The surface this 73-residue minibinder covers is a greasy groove on the target, lined by strands and helices and edged with charged residues. The target is a LysR substrate-binding domain-containing protein from unclassified Pseudoflavonifractor. Structures and binding effects alike were computed with a model, never measured, so whether any design really binds is unknown.

Target sequence: MDELDPEVYEFHPIYRDKLVLVYRNTQEGIPAEECVSLSQLSQLPFVLMSDESVLHNLCVRQFHRENFHPSVIYTAARHRYLLSLVNSGLGVTILPKALVNTDLFPDLCCKDLSGDMESLIGVVRLKHAHLSAGAEHLYEFFAQQGILTQEP

Starting binder sequence: QLLFFYFFNEKLAKKIIKAAVEALKKKYPVREHPKKYDEEEGRLETEVYDEDDNLLAVFKYEGDNNSLTFYFP

At the start, the binder's first strand lay along the target's Val124 strand, with Phe4 on target Tyr9 and Val124 and Phe5 on Ile14, Val123 and Phe142. Its first helix and last strand covered target Leu138 and Phe142. At the rim, binder Lys15 paired with target Glu151, and binder Glu41 and Asp64 with target Arg78.

## Design 1: E41T and N66V

After E41T and N66V, the binder was predicted to bind more loosely than the starting design, which remained the best design so far. Glu41, in a loop, had formed a salt bridge with target Arg78; Thr41 made no steady contact. On the last strand, Val66 kept Asn66's contacts with target His79 and Leu99. Binder Asp64 also lost its salt bridge with Arg78. Lost charge pairing probably contributed.

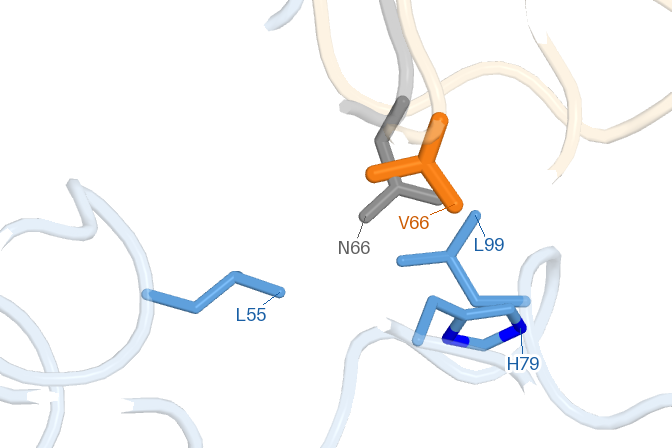
Close-up of N66V near target Leu55, His79 and Leu99, with the old side chain gray, the new one orange and the target's residues blue. Throughout, dashed lines are the polar contacts of just the one model drawn; the description keeps to bonds found in a majority of the models.

## Design 2: F4V and K15I

F4V with K15I was, by prediction, a downgrade to binding, and neither was kept. On the first strand, Phe4 had packed on target Tyr9 and Val124 and shared a backbone hydrogen bond with Val124. Val4 made only slight contact there. On the first helix, Ile15 lost the salt bridge between Lys15 and target Glu151. The smaller side chain and the missing charge may both have mattered; the pair cannot be separated.

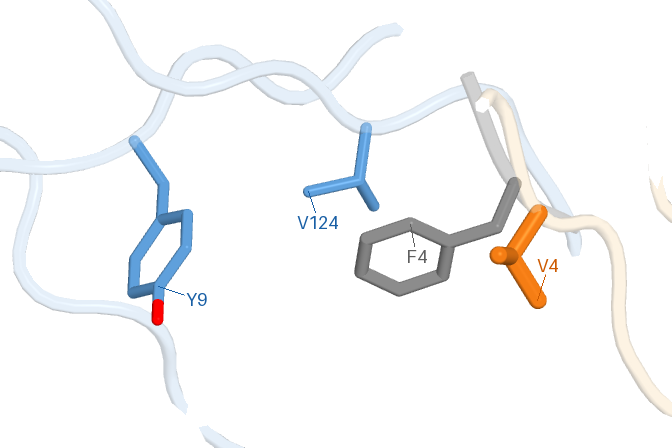
Close-up of F4V with target Tyr9 and Val124.

## Design 3: Q1M and E41R

Following Q1M and E41R, this binder was modelled as binding the target more weakly, so the starting design stayed in place. Gln1, in the loop at the binder's beginning, had packed on target Leu131 and Ser132 and hydrogen-bonded to the Ser132 backbone. Met1 packed on His130 and Leu131 without that bond. Arg41 replaced a partner of target Arg78 with a like charge, a plausible penalty.

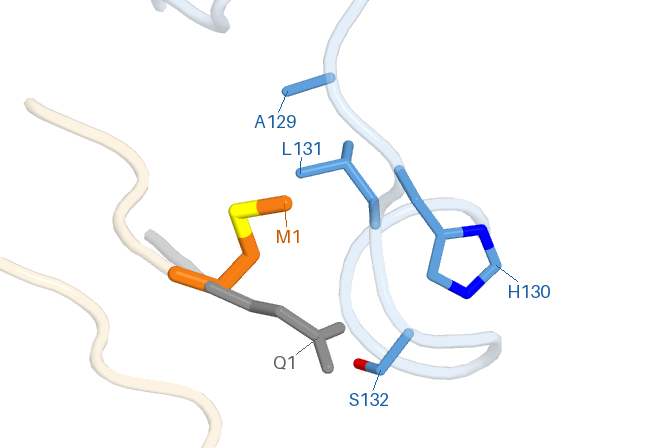
Close-up of Q1M with target Ala129, His130, Leu131 and Ser132.

## Design 4: Y6P and L56F

Once the Y6P and L56F variant was adopted, the binder was expected to bind the target more tightly. Both substitutions were carried forward. Tyr6, on the first strand, had packed on target Val54; Pro6 made only light contact with Met1, Ile121, Gly122 and Val124. Leu56, on strand 5, had no steady target contact, whereas Phe56 packed on Gly134. Binder Tyr28 also gained a hydrogen bond to the Ala133 backbone and packed on His137. The larger aromatic ring at 56 may have helped, but the contacts do not show how the two changes shared the gain.

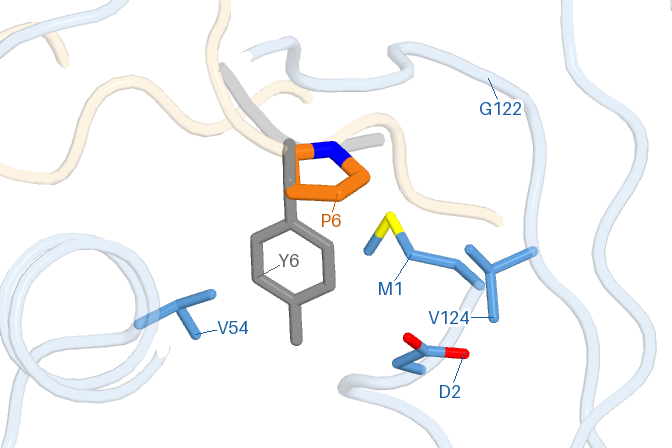
Close-up of Y6P with target Met1, Asp2, Val54, Gly122 and Val124.

## Design 5: F4A and E41Q

F4A and E41Q, applied to this binder, yielded a much looser binder by prediction, and were dropped. Ala4 lost Phe4's packing on target Tyr9 and Val124 and its backbone bond with Val124, leaving slight contact with Gly122 and Val123. Glu41 now paired with target Arg80, and uncharged Gln41 gave that up. Binder Gln1 also lost its bonds to Ser132. Alanine was probably too small to fill the space of a phenylalanine.

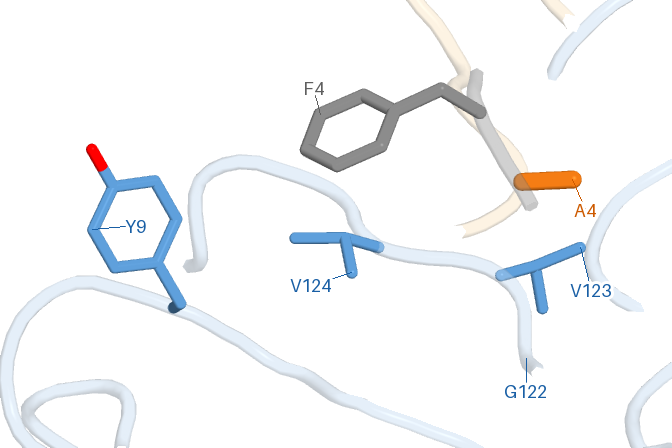
Close-up of F4A with target Tyr9, Gly122, Val123 and Val124.

## Design 6: F4L and E41L

After F4L and E41L, the binder was predicted to bind far more loosely, and the best design so far was unchanged. Leu4 was greasy but not aromatic, and only grazed target Gly122, Val123 and Val124, losing Tyr9 and the strand bond. Leu41 had no steady contact in place of the salt bridge with Arg80. A neutral side chain cannot pair with an arginine's charge, which may account for part of the loss.

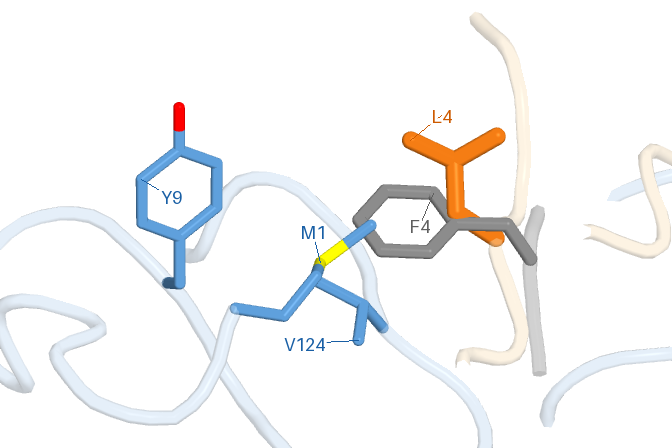
Close-up of F4L with target Met1, Tyr9 and Val124.

## Design 7: N9G and N66V

N9G with N66V was a neutral edit for binding in the prediction, and the best design so far was retained. Asn9, in the loop before the first helix, had hydrogen-bonded to the target's Ala98 backbone and packed on Ala98. Gly9, with no side chain to do either, lightly touched Leu99. Val66 again kept the contacts with His79 and Leu99. The contacts do not explain why losing the Asn9 bond cost so little.

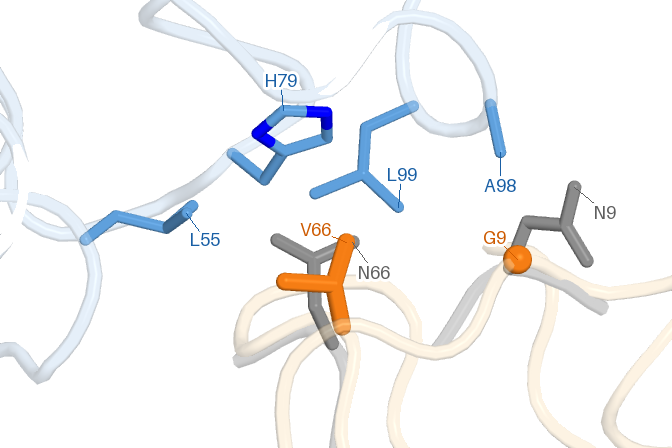
Close-up of N66V and N9G with target Leu55, His79, Ala98 and Leu99.

## Design 8: Q1H and F70Y

Following Q1H and F70Y, this binder was modelled as binding the target far more weakly; neither substitution was kept. His1 lost Gln1's hydrogen bonds to target Ser132 and only lightly met Leu131. On the last strand, Phe70 had packed on Leu138 and Phe142; Tyr70 kept Leu138 alone. Tyrosine's added polar group may have suited this greasy patch poorly, though either change could have done the damage.

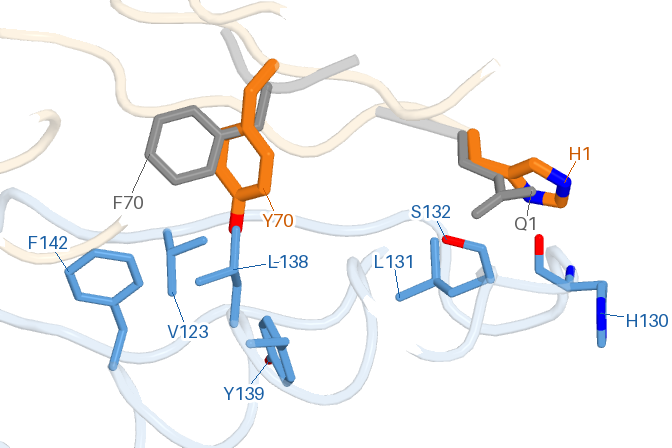
Close-up of Q1H and F70Y with target Val123, His130, Leu131, Ser132, Leu138, Tyr139 and Phe142.

## Design 9: F4L and F5Q

Once the F4L and F5Q variant was adopted, the binder was expected to bind the target much more loosely, so it was set aside. Leu4 packed on target Ile14 and Val123 rather than Tyr9 and Val124. Phe5 had packed on Ile14, Val123 and Phe142; Gln5 kept none of that packing, though it formed a backbone bond with Gly122. A polar side chain probably fitted badly among these greasy residues.

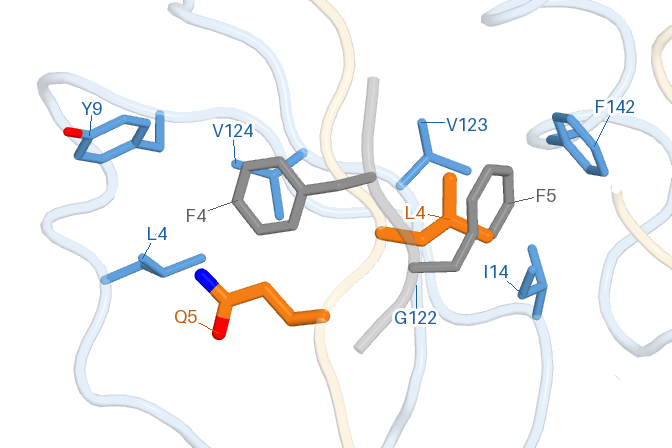
Close-up of F5Q and F4L with target Leu4, Tyr9, Ile14, Gly122, Val123, Val124 and Phe142.

## Design 10: F8L and E41D

F8L and E41D, applied to this binder, yielded a predicted equivalent of the best design so far, which was kept. Phe8, in the loop after the first strand, had packed on target Ile121; Leu8 touched Ile121 and Leu99 only lightly. Asp41 kept the negative charge but, perhaps being shorter, lost the salt bridge with Arg80. Binder Leu2 gained packing on Ala135 and Tyr139, which may have offset these losses.

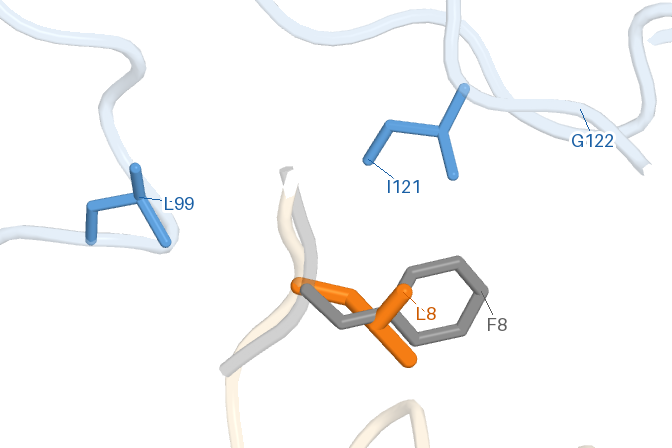
Close-up of F8L with target Leu99, Ile121 and Gly122.

## Design 11: F5L and F59R

After F5L and F59R, the binder was predicted to bind far more loosely, and neither was carried forward. Phe5 had packed on target Ile14, Val123 and Phe142, and Phe59, on strand 5, on Leu138. The model could not place either new side chain reliably, so their contacts cannot be read. A charged arginine facing greasy Leu138 is one likely problem.

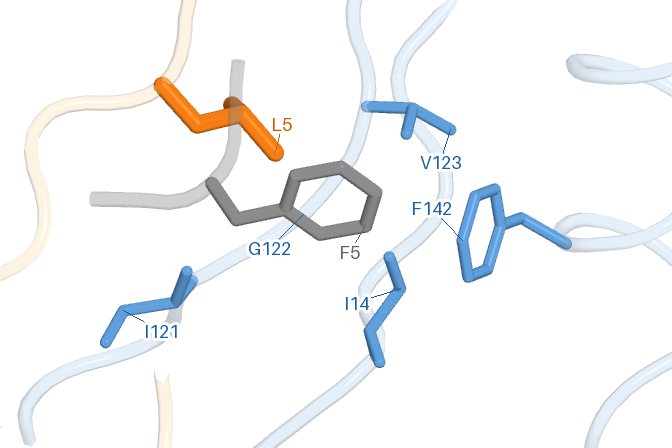
Close-up of F5L with target Ile14, Ile121, Gly122, Val123 and Phe142.

## Design 12: F7H and F8L

F7H with F8L was an upgrade to binding in the prediction, and both substitutions joined the best design so far. Phe7, in the loop after the first strand, had packed on target Met1, Val54, Leu55, Ser119 and Ile121. His7 kept Val54 and Leu55 and hydrogen-bonded to Glu3. Leu8 still packed on Ile121. The new polar contact with Glu3 may have helped, but the pair was not separated.

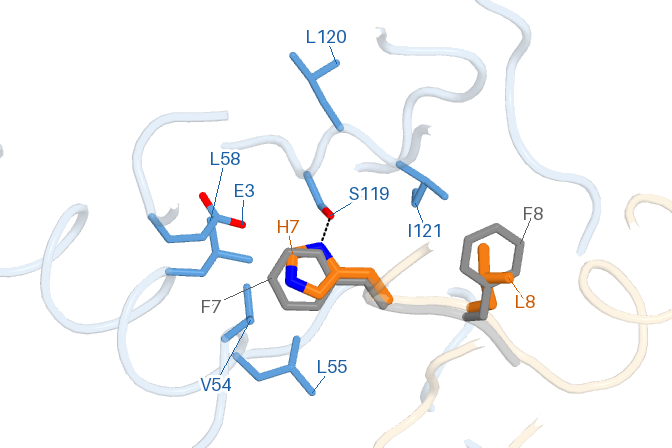
Close-up of F7H and F8L with target Glu3, Val54, Leu55, Leu58, Ser119, Leu120 and Ile121.

## Design 13: N9W and A20I

Following N9W and A20I, this binder was modelled as binding the target far more weakly, and the substitutions were discarded. Asn9 had bonded to the Ala98 backbone, while Ala20, on the first helix, had packed on target Leu138 and Phe142. Neither replacement had a reliable modelled position. Both are larger than the originals, so crowding is a reasonable guess, but no contact confirms it.

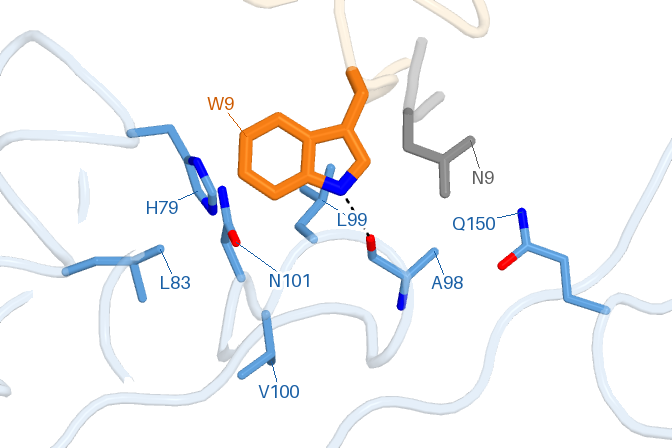
Close-up of N9W with target His79, Leu83, Ala98, Leu99, Val100, Asn101 and Gln150.

## Design 14: A23S and F72L

Once the A23S and F72L variant was adopted, the binder was expected to bind the target as before, and the best design so far stood. On the first helix, Ser23 kept Ala23's backbone hydrogen bond to target His137 and packing on Phe141, and added another bond to His137. On the last strand, Leu72 kept Phe72's packing on Gly134, Ala135 and Leu138. Both residues at 72 are greasy, which probably explains the preserved packing.

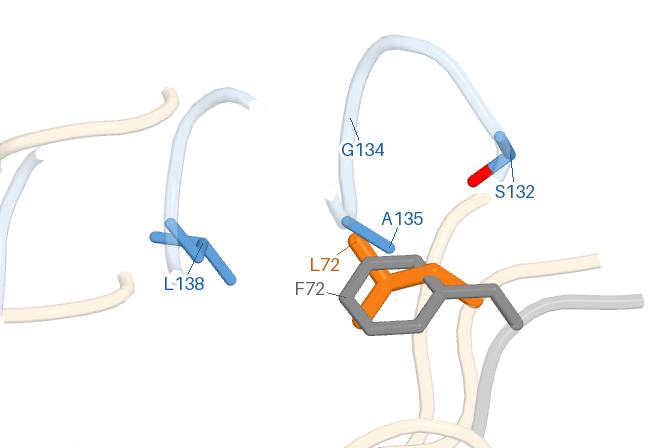
Close-up of F72L with target Ser132, Gly134, Ala135 and Leu138.

## Design 15: P6W and H7I

P6W and H7I, applied to this binder, yielded a predicted equivalent of the best design so far, which was not replaced. Pro6 had packed on target Met1 and Val124; Trp6 packed on Leu4, Tyr9, Val54 and Val124. Ile7 kept Val54 and Leu55 and added Pro96, but could not replace His7's bond to Glu3. Wider greasy contact may have balanced that lost bond.

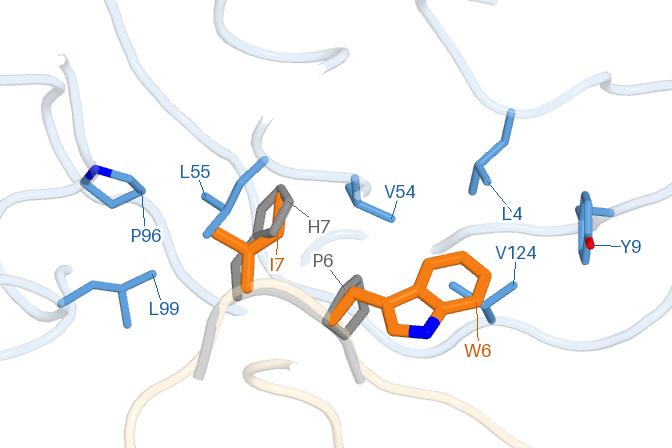
Close-up of H7I and P6W with target Leu4, Tyr9, Val54, Leu55, Pro96, Leu99 and Val124.

## Design 16: A19Y and F72N

After A19Y and F72N, the binder was predicted to bind more loosely, and both were dropped. On the first helix, Tyr19 kept Ala19's contact with target Phe142 and added Leu148. Asn72 hydrogen-bonded to Ser132 and to the Gly134 backbone, but lost Phe72's packing on Ala135 and Leu138. Binder Gln1 also lost its Ser132 contacts. Polar asparagine was probably a poor substitute for greasy packing here.

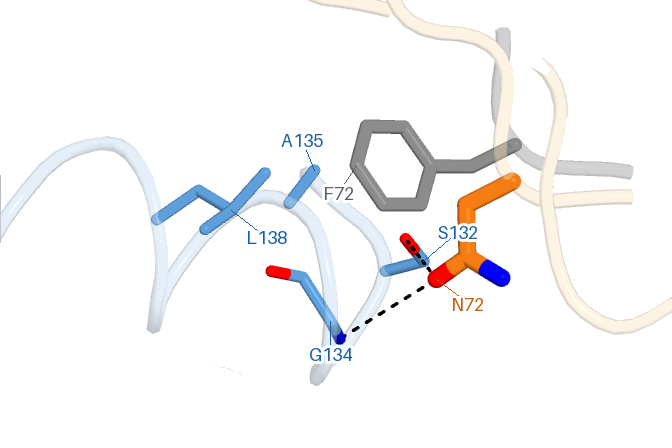
Close-up of F72N with target Ser132, Gly134, Ala135 and Leu138.

## Design 17: F5Y and L8A

F5Y with L8A was, by prediction, a downgrade to binding, so the best design so far remained. Phe5 had packed on target Gly122, Val123 and Phe142. Tyr5 packed instead on Leu4, Val54 and Val124, with a backbone bond to Gly122. Ala8 lost Leu8's packing on Ile121 and only brushed Leu99, as might be expected of a smaller side chain.

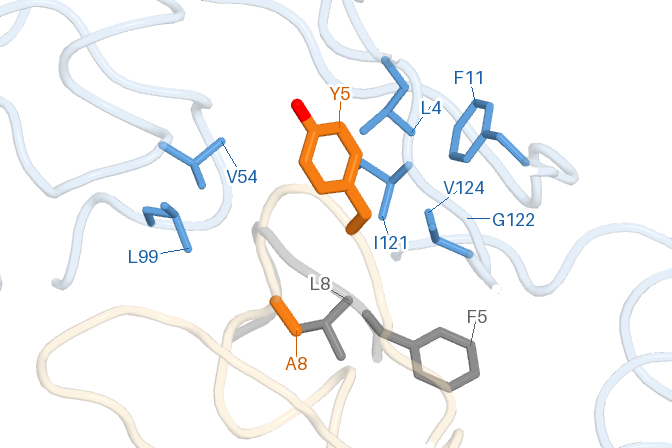
Close-up of F5Y and L8A with target Leu4, Phe11, Val54, Leu99, Ile121, Gly122 and Val124.

## Design 18: D64N and F70L

Following D64N and F70L, this binder was modelled as binding the target more weakly, and neither was kept. In its loop, Asp64 had paired with target Arg78 and shared a backbone bond with His79; Asn64 still packed on Arg78 but lost both. Leu70 met Leu138 and Phe142 only lightly, where Phe70 had packed on them. The lost negative charge beside an arginine probably hurt.

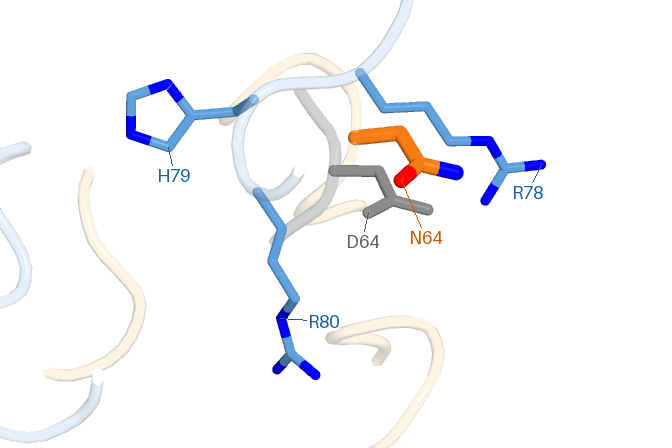
Close-up of D64N with target Arg78, His79 and Arg80.

## The overall best

The overall best was the design carrying Y6P, L56F, F7H and F8L, predicted to bind far more strongly than the starting design.

Final binder sequence: QLLFFPHLNEKLAKKIIKAAVEALKKKYPVREHPKKYDEEEGRLETEVYDEDDNLFAVFKYEGDNNSLTFYFP

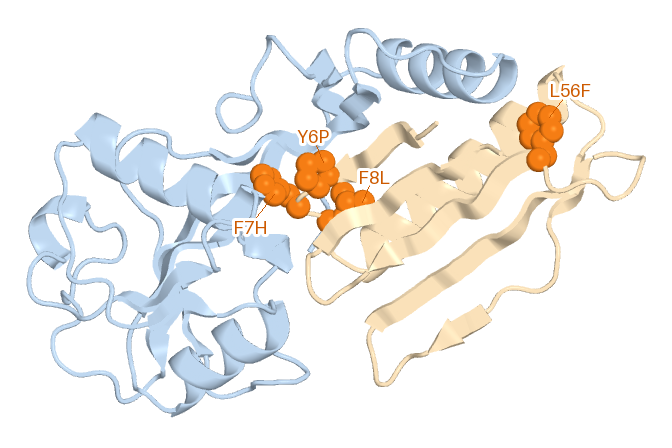
The whole final complex, with the target pale blue, the binder pale orange and the side chains that differ from the start shown as orange spheres.

## What this target wants from a binder

The predictions favored a greasy, largely aromatic core. At binder position 4, phenylalanine reached target Tyr9 and Val124, and valine, alanine and leucine all accompanied losses. At position 5, phenylalanine met Val123 and Phe142, and glutamine, leucine and tyrosine fared no better. Position 70 also favored phenylalanine, against Leu138 and Phe142. Position 72 seemed to accept leucine as well as phenylalanine, but asparagine came with a loss. Every one of these substitutions was tried alongside another, so each lesson keeps some doubt.

At the rim, the predictions favored glutamine at position 1, near Ser132, and a negative charge at position 64, facing Arg78. Position 41 is less certain: losing its salt bridge often accompanied weaker binding, yet aspartate with F8L was neutral. Position 7 could carry histidine, bonding to Glu3, or isoleucine when tryptophan sat at 6. Position 8 suited leucine near Ile121, while alanine there came with a loss. Position 9 tolerated glycine, but tryptophan came with a large loss.

What to avoid, then, is shrinking the aromatic residues at 4 and 5, placing polar or charged groups against the Leu138 patch, and giving up negative charge beside the target's arginines without something to replace it.